The surface covered by this 82-residue minibinder consisted mainly of two strands and their connecting loop on a polymer-forming cytoskeletal protein from Alphaproteobacteria. All structures and outcomes described here were predicted by computation, and none was tested in the laboratory.

Target sequence: MLAFTNAKEKQSPTIIGAGCKLTGDIKTDHVVQIHGHVVGNVTAGTVVIGRGGRVVGRVVAETLFLHGTLDGPATVDTANMFSAAQMTGVLSYRTLNITGNTGLECKLAKRKDKEK

Starting binder: NFHMTDENMSFLNRLMQAARKGKKAAKRIAKQAKSPVMRKILLAAVEEAEEEEGGEEYDVNTKELNDPSVLKKFAVHLIKSA

This is the structural model for those sequences.
């Protein structure tokens, strides 16, 4: 490994592929892309739940992209909800973007902006 | 019959983004709704959001958004939360 620090900062995303079924927790500082089925808690900088992906559990992230299904609470800074996505639980967010007809059956809880 | 579509939801997102800039921007976007029913609902939501302090929590079921009164309450929440 060269001494430049970029090698670790450019780590590939964690990808749970279609057809994968994982029971357990995922924790990373980077991107997680979920195209399979996860039962457990997911903590990341960015979580992408792709079309066909499903998470049953808590999501904690700076940014969420929901194209698939989330059953459980999410605590995020930015939530991006896409067409045909499904969510039940509690969505705690600072910024919410809804790009299409998303299937929400949840509590929307606006987080207070940070003031310094 | 009013039906919630991808286009209507995407327009609501545009309204929410405009609300982050202020009431005048939100009102201008609401006036651009192509559907007269949608335009009326969103203009009312912009006015109502100004008149009340919104709660920070809102229970939503998007299957109920075909009801104009439910859509208005949802839009009010989004505008206040922007």
């Amino acid at each position: 490994m060269l001494a430049f620090t970029n090698a670790k900062e450019k780590q590939s995303p964690t990808i749970i592929g279609a057809g994968c079924k994982l029971t357990g927790d995922i924790k990373t500082d980077h991107v997680v892309q979920i195209h399979g089925h996860v039962v457990g808690n997911v903590t990341a900088g960015t979580v992408v739940i792709g079309r066909g992906g499903r998470v049953v559990g808590r999501v904690v992230a700076e940014t969420l992209f929901l194209h698939g299904t989330l059953d459980g609470p999410a605590t995020v800074d930015t939530a991006n909800m896409f067409s045909a996505a499904q969510m039940t639980g509690v969505l705690s967010y600072r910024t919410l973007n809804i790009t299409g007809n998303t299937g929400l059956e949840c509590k929307l809880a606006k987080r207070k902006d940070k003031e310094k | 019959n009013f039906h919630m579509t991808d286009e209507n939801m995407s327009f609501l997102n545009r309204l929410m983004q405009a609300a982050r800039k202020g009431k005048k921007a939100a009102k201008r976007i609401a006036k651009q709704a192509k559907s007269p029913v949608m335009r009326k609902i969103l203009l009312a939501a912009v006015e109502e959001a100004e008149e009340e302090e919104g709660g920070e929590e809102y229970d939503v079921n998007t299957k109920e958004l075909n009801d104009p009164s439910v859509l208005k309450k949802f839009a009010v929440h989004l505008i206040k939360s922007a």

In the starting model, a short binder strand and its flanking loops, from E56 to T62, paired backbone to backbone with the target between L104 and K110. The binder's first helix lay along target L96 to N101, while H77 and S81 in its fourth helix reached target Y93, L108 and K110. Each step was made on the best design so far and compared with it.

Step 1 combined E57→Y and H77→M, giving a much poorer predicted binder. Tyrosine 57 still rested against target K107 and A109 but could not replace the glutamate's salt bridge to K107. Methionine 77 kept neither the histidine's hydrogen bond to target Y93 nor its contact with L108, and binder E56 and S81 lost contacts with target K110. Either substitution could have been responsible.

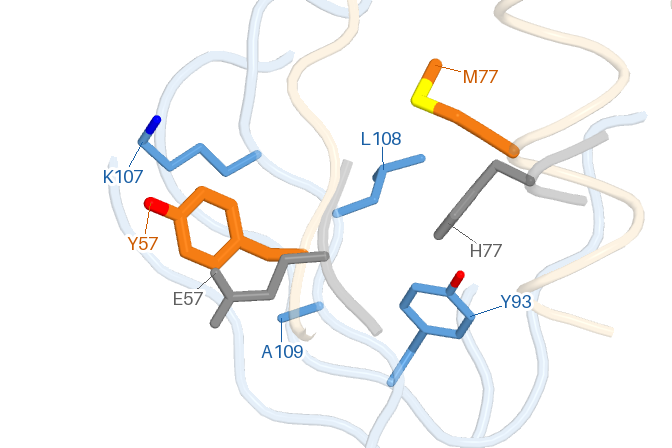
E57→Y and H77→M near target Y93, K107, L108 and A109, with old side chains in gray, new ones in orange and target residues in blue. The close-ups each come from a single predicted structure, whose polar contacts are dashed; the description keeps to bonds found in a majority of the models.

With M4→Y and E57→Y, step 2 was predicted to bind more weakly. Binder loop position 4 exchanged a backbone hydrogen bond to target N101 for packing, and position 57 again lost its salt bridge. Hydrogen bonds to target S83 and K110 also disappeared, although binder Q17 gained one to target N97. The shared substitution suggested a preference for an acid at 57, but it was never tried alone.

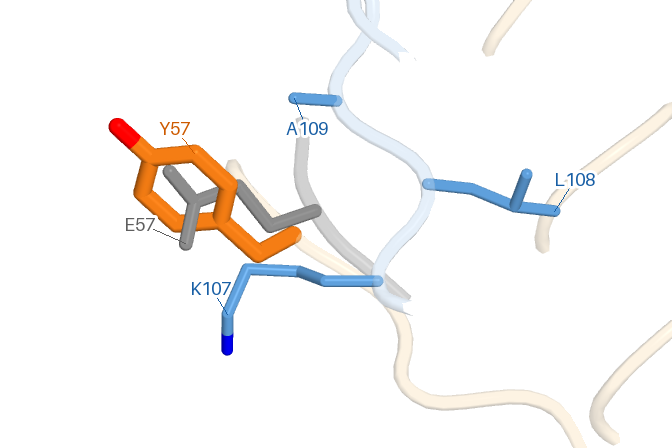
E57→Y beside target K107, L108 and A109.

In step 3, V60→K was computed to be strongly unfavorable. The valine had sat in the binder strand against target L104, C106 and L108, its backbone bonded to C106. With lysine, the complex could not be modelled reliably, plausibly because a long, charged side chain did not suit this nonpolar patch.

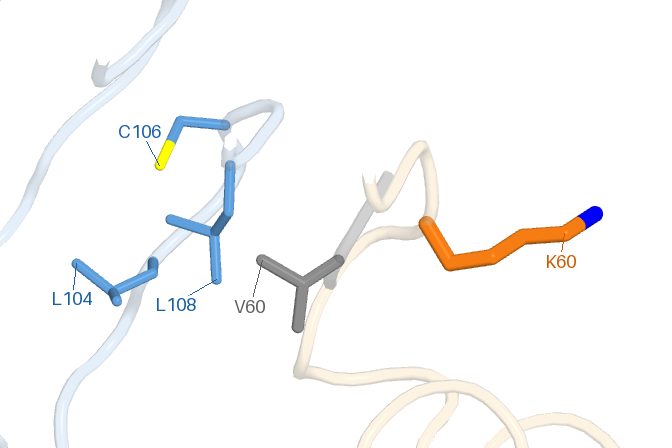
V60→K with target L104, C106 and L108.

Step 4, D59→E, left predicted binding about the same. The longer acid lay against target K107 without the aspartate's salt bridge, and binder E56 lost its backbone bond to target K110. Neither interaction appeared essential here, and the starting design was retained.

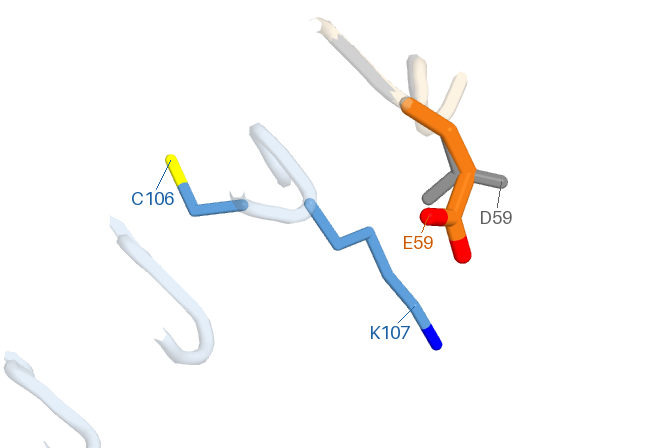
D59→E next to target C106 and K107.

Step 5 paired D6→E with E56→D and was computed to be roughly neutral. In the binder's first helix, glutamate 6 kept the hydrogen bond to target S83 but traded the bond to the N101 backbone for packing against G100 and N101. Aspartate 56 preserved the backbone pairing with target K110, which involved no side-chain atoms. Neither substitution was kept.

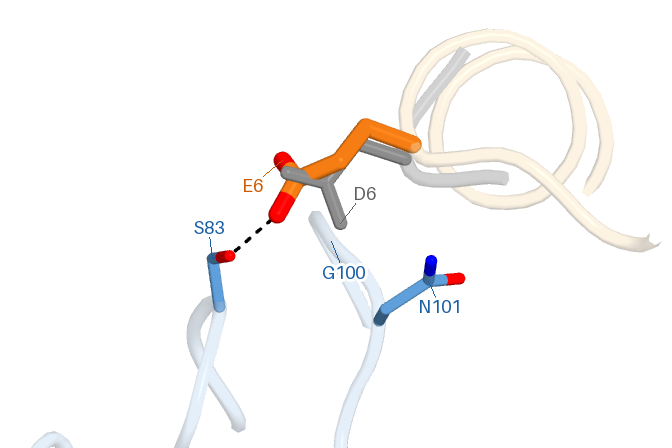
D6→E near target S83, G100 and N101.

D6→N, in step 6, made little difference to predicted binding and was set aside. Asparagine reproduced the hydrogen bonds to target S83 and the N101 backbone, and also leaned against N101. The position therefore seemed not to need a negative charge.

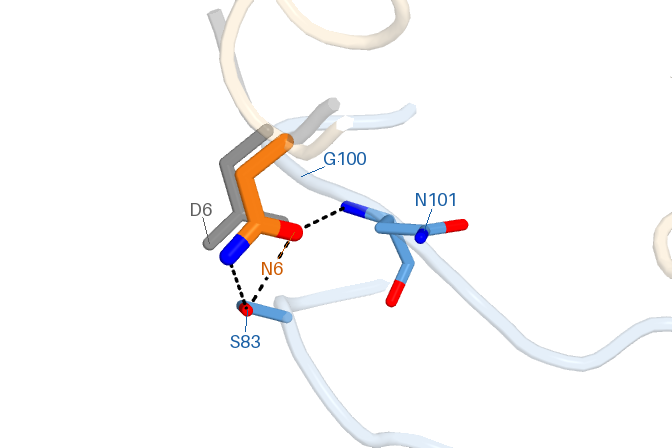
D6→N near target S83, G100 and N101.

Step 7 introduced S69→E and V76→T, producing a comparable predicted binder that was not carried forward. Both positions lay in the binder's fourth helix, without persistent target contact before or after. The hydrogen bond from binder H77 to target Y93 vanished at no evident cost.

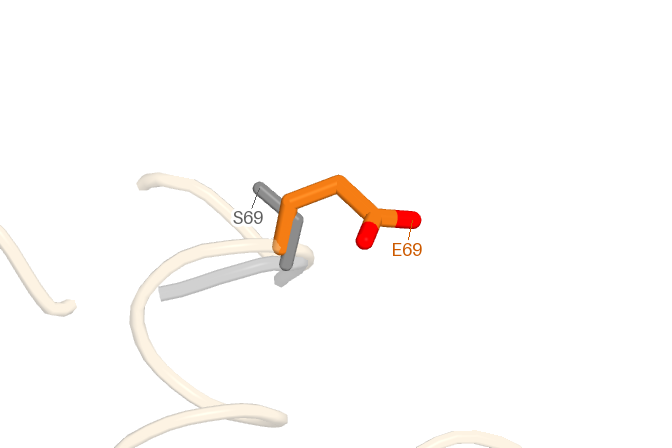
S69→E, with no target residue near enough to be drawn.

In step 8, D59→I together with T62→M was computed to be unfavorable. Isoleucine touched target K107 but could form no salt bridge. In the loop after the binder strand, methionine spread over target T102, G103 and L104 and kept the backbone pairing, yet lacked the hydroxyl through which threonine had bonded to the T102 and L104 backbone. Binder V60 also lost touch with target L104. Since step 4 had tolerated losing the salt bridge, position 62 was the likelier cause, though it was not isolated.

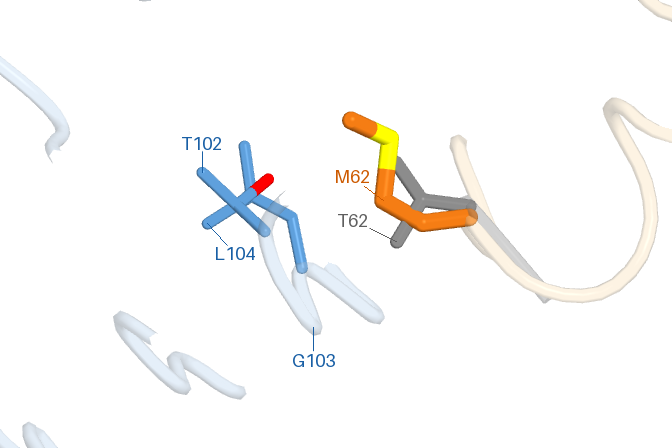
T62→M alongside target T102, G103 and L104.

Step 9, S81→N, yielded a better predicted binder. At the end of the binder's fourth helix, serine had simply rested against target K110. Asparagine maintained that contact and added a hydrogen bond to K110 through its own backbone, perhaps securing the helix end, although binder E57 no longer packed against target K107. This became the best design so far.

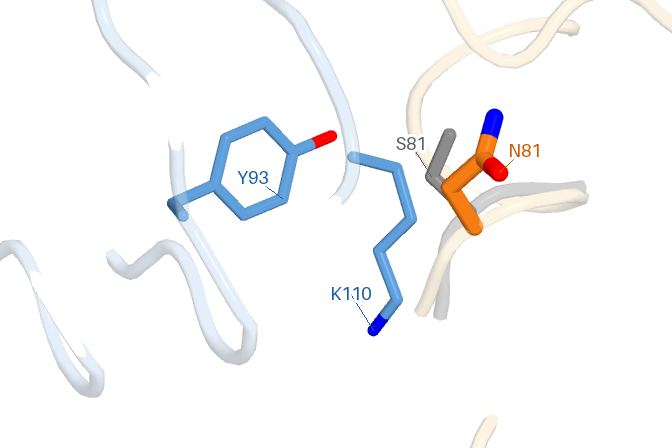
S81→N near target Y93 and K110.

With H77→F in step 10, the design was predicted to bind more tightly. Phenylalanine gave up the hydrogen bond to target Y93 and stayed against L108, while binder M16 lost contact with target L96. A nonpolar ring probably suited the leucine better than polar histidine did. Shape may also have mattered, since the flexible methionine of step 1 had not held this contact. F77 was carried forward with N81.

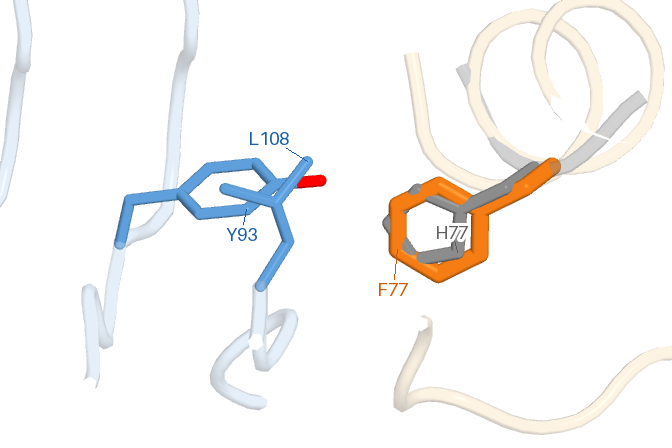
H77→F beside target Y93 and L108.

Step 11 made the substitution T62→V, and the result was a poorer predicted binder. Valine resembles threonine in shape but has a methyl in place of the hydroxyl. It kept the backbone pairing with target L104 and touched T102 and L104, but lost the side-chain hydrogen bonds to their backbone. New contacts from binder S10 to target T99 and binder N61 to target E105 did not compensate. Together with step 8, this pointed to the hydroxyl as the useful feature.

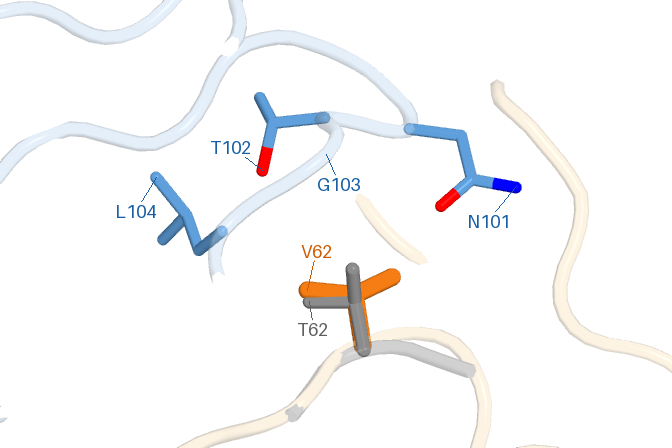
T62→V with target N101, T102, G103 and L104.

E56→D and V60→Y, combined in step 12, were computed to be highly unfavorable. Aspartate again preserved the backbone bond to target K110. Tyrosine remained against target L104 and L108 and hydrogen-bonded to T102, but held C106 only through the backbone, and binder T62 stopped packing against target L104. Because E56→D had been part of a neutral pair earlier, the likelier explanation was a ring too large for the valine's site.

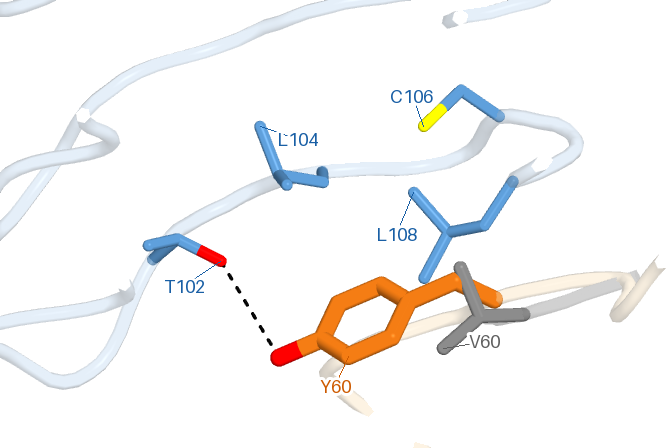
V60→Y among target T102, L104, C106 and L108.

After A82→W in step 13, the design was predicted to bind far more weakly. The binder's terminal alanine had only grazed target K110, and tryptophan did little more than brush R94 and K110. Hydrogen bonds from binder N81 to target K110 and binder R20 to the target L96 backbone were lost, despite gains at target N97 and E105. The bulky ring may have unsettled the helix end without finding a surface of its own.

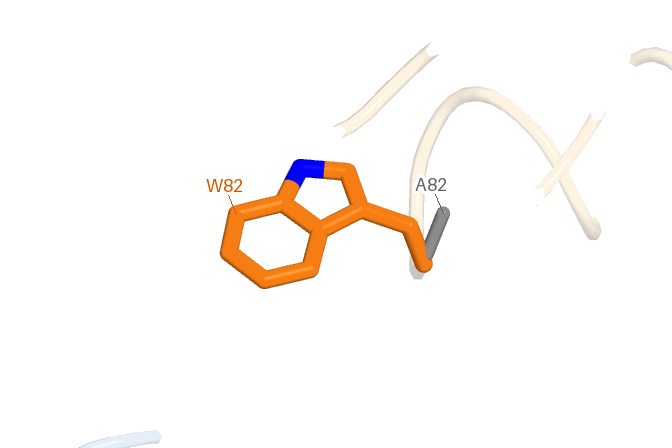
A82→W, with no target residue close enough to appear.

Step 14 brought together L15→V and V76→T and was computed to be favorable. These positions, in the binder's first and fourth helices, made no lasting target contact in either form, and binder F74 eased away from target L108. The contacts did not explain the gain, and neither substitution could be credited alone. Both joined the best design so far.

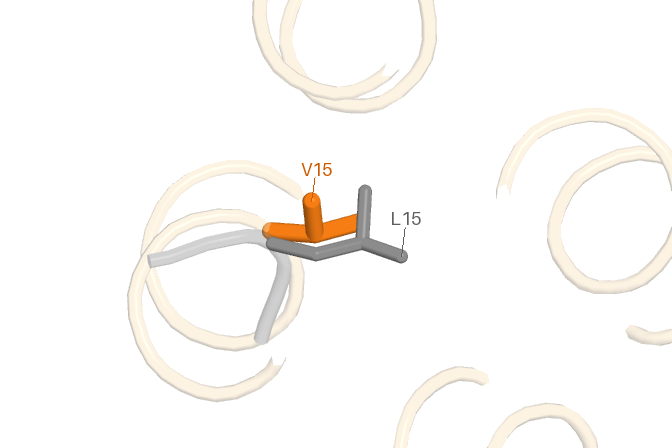
L15→V, with no target residue within drawing range.

V15→F, in step 15, gave a poorer predicted binder. Position 15 remained out of steady contact, while binder N61 and F74 gained packing against target E105 and L108, respectively. Those additions did not account for the decline, which might have reflected a poor fit of the ring within the binder itself.

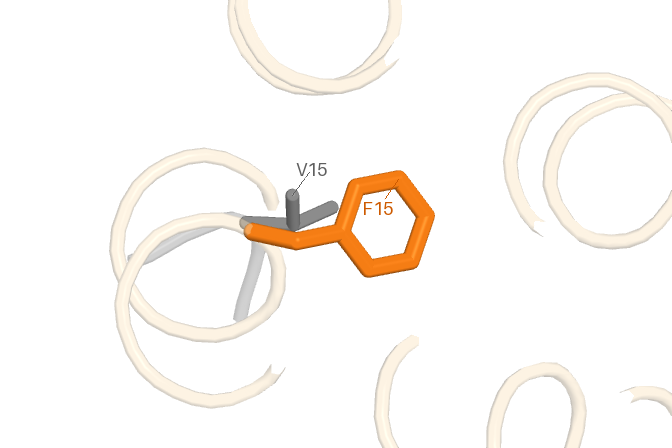
V15→F, with no target residue close enough to be shown.

Step 16 combined Y58→V with F74→A and was predicted to bind much more weakly. Valine 58 kept the strand's backbone bond to target L108 and added packing there, whereas alanine 74 lost the phenylalanine's faint contact with target I98 and L108. Binder V60 ceased packing against target C106, and binder E56 reached target K112. Removing both aromatic rings may have weakened the support behind the binder strand, but their effects could not be separated.

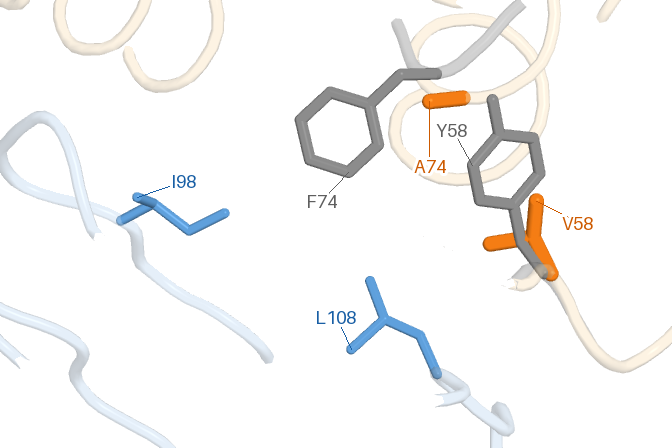
Y58→V and F74→A near target I98 and L108.

The best design overall came from step 14. It carried L15→V, V76→T, H77→F and S81→N, and was a far better predicted binder than the start, with a confidently modelled interface.

Final binder: NFHMTDENMSFLNRVMQAARKGKKAAKRIAKQAKSPVMRKILLAAVEEAEEEEGGEEYDVNTKELNDPSVLKKFATFLIKNA

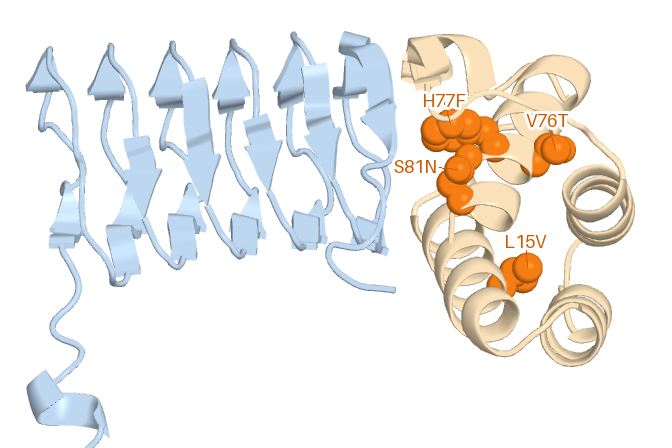
The whole final complex, with the target in pale blue, the binder in pale orange and side chains that differ from the start as orange spheres.

Overall, the predictions favored a binder strand paired with target L104 to K110, carrying a compact nonpolar valine at 60, a threonine hydroxyl at 62 and probably an acid at 57 facing target K107. In the fourth helix they favored a nonpolar ring at 77 against target L108 and asparagine at 81 beside target K110. Binder M9, N13 and R20 covered target L96 to G100 but were never varied, while position 6 accepted an acid or an amide and position 59 either acid. The predictions argued against lysine or, probably, a large ring at binder position 60, against losing the hydroxyl at 62, against bulky aromatics at 15 or 82, and against removing the rings at 58 and 74 together.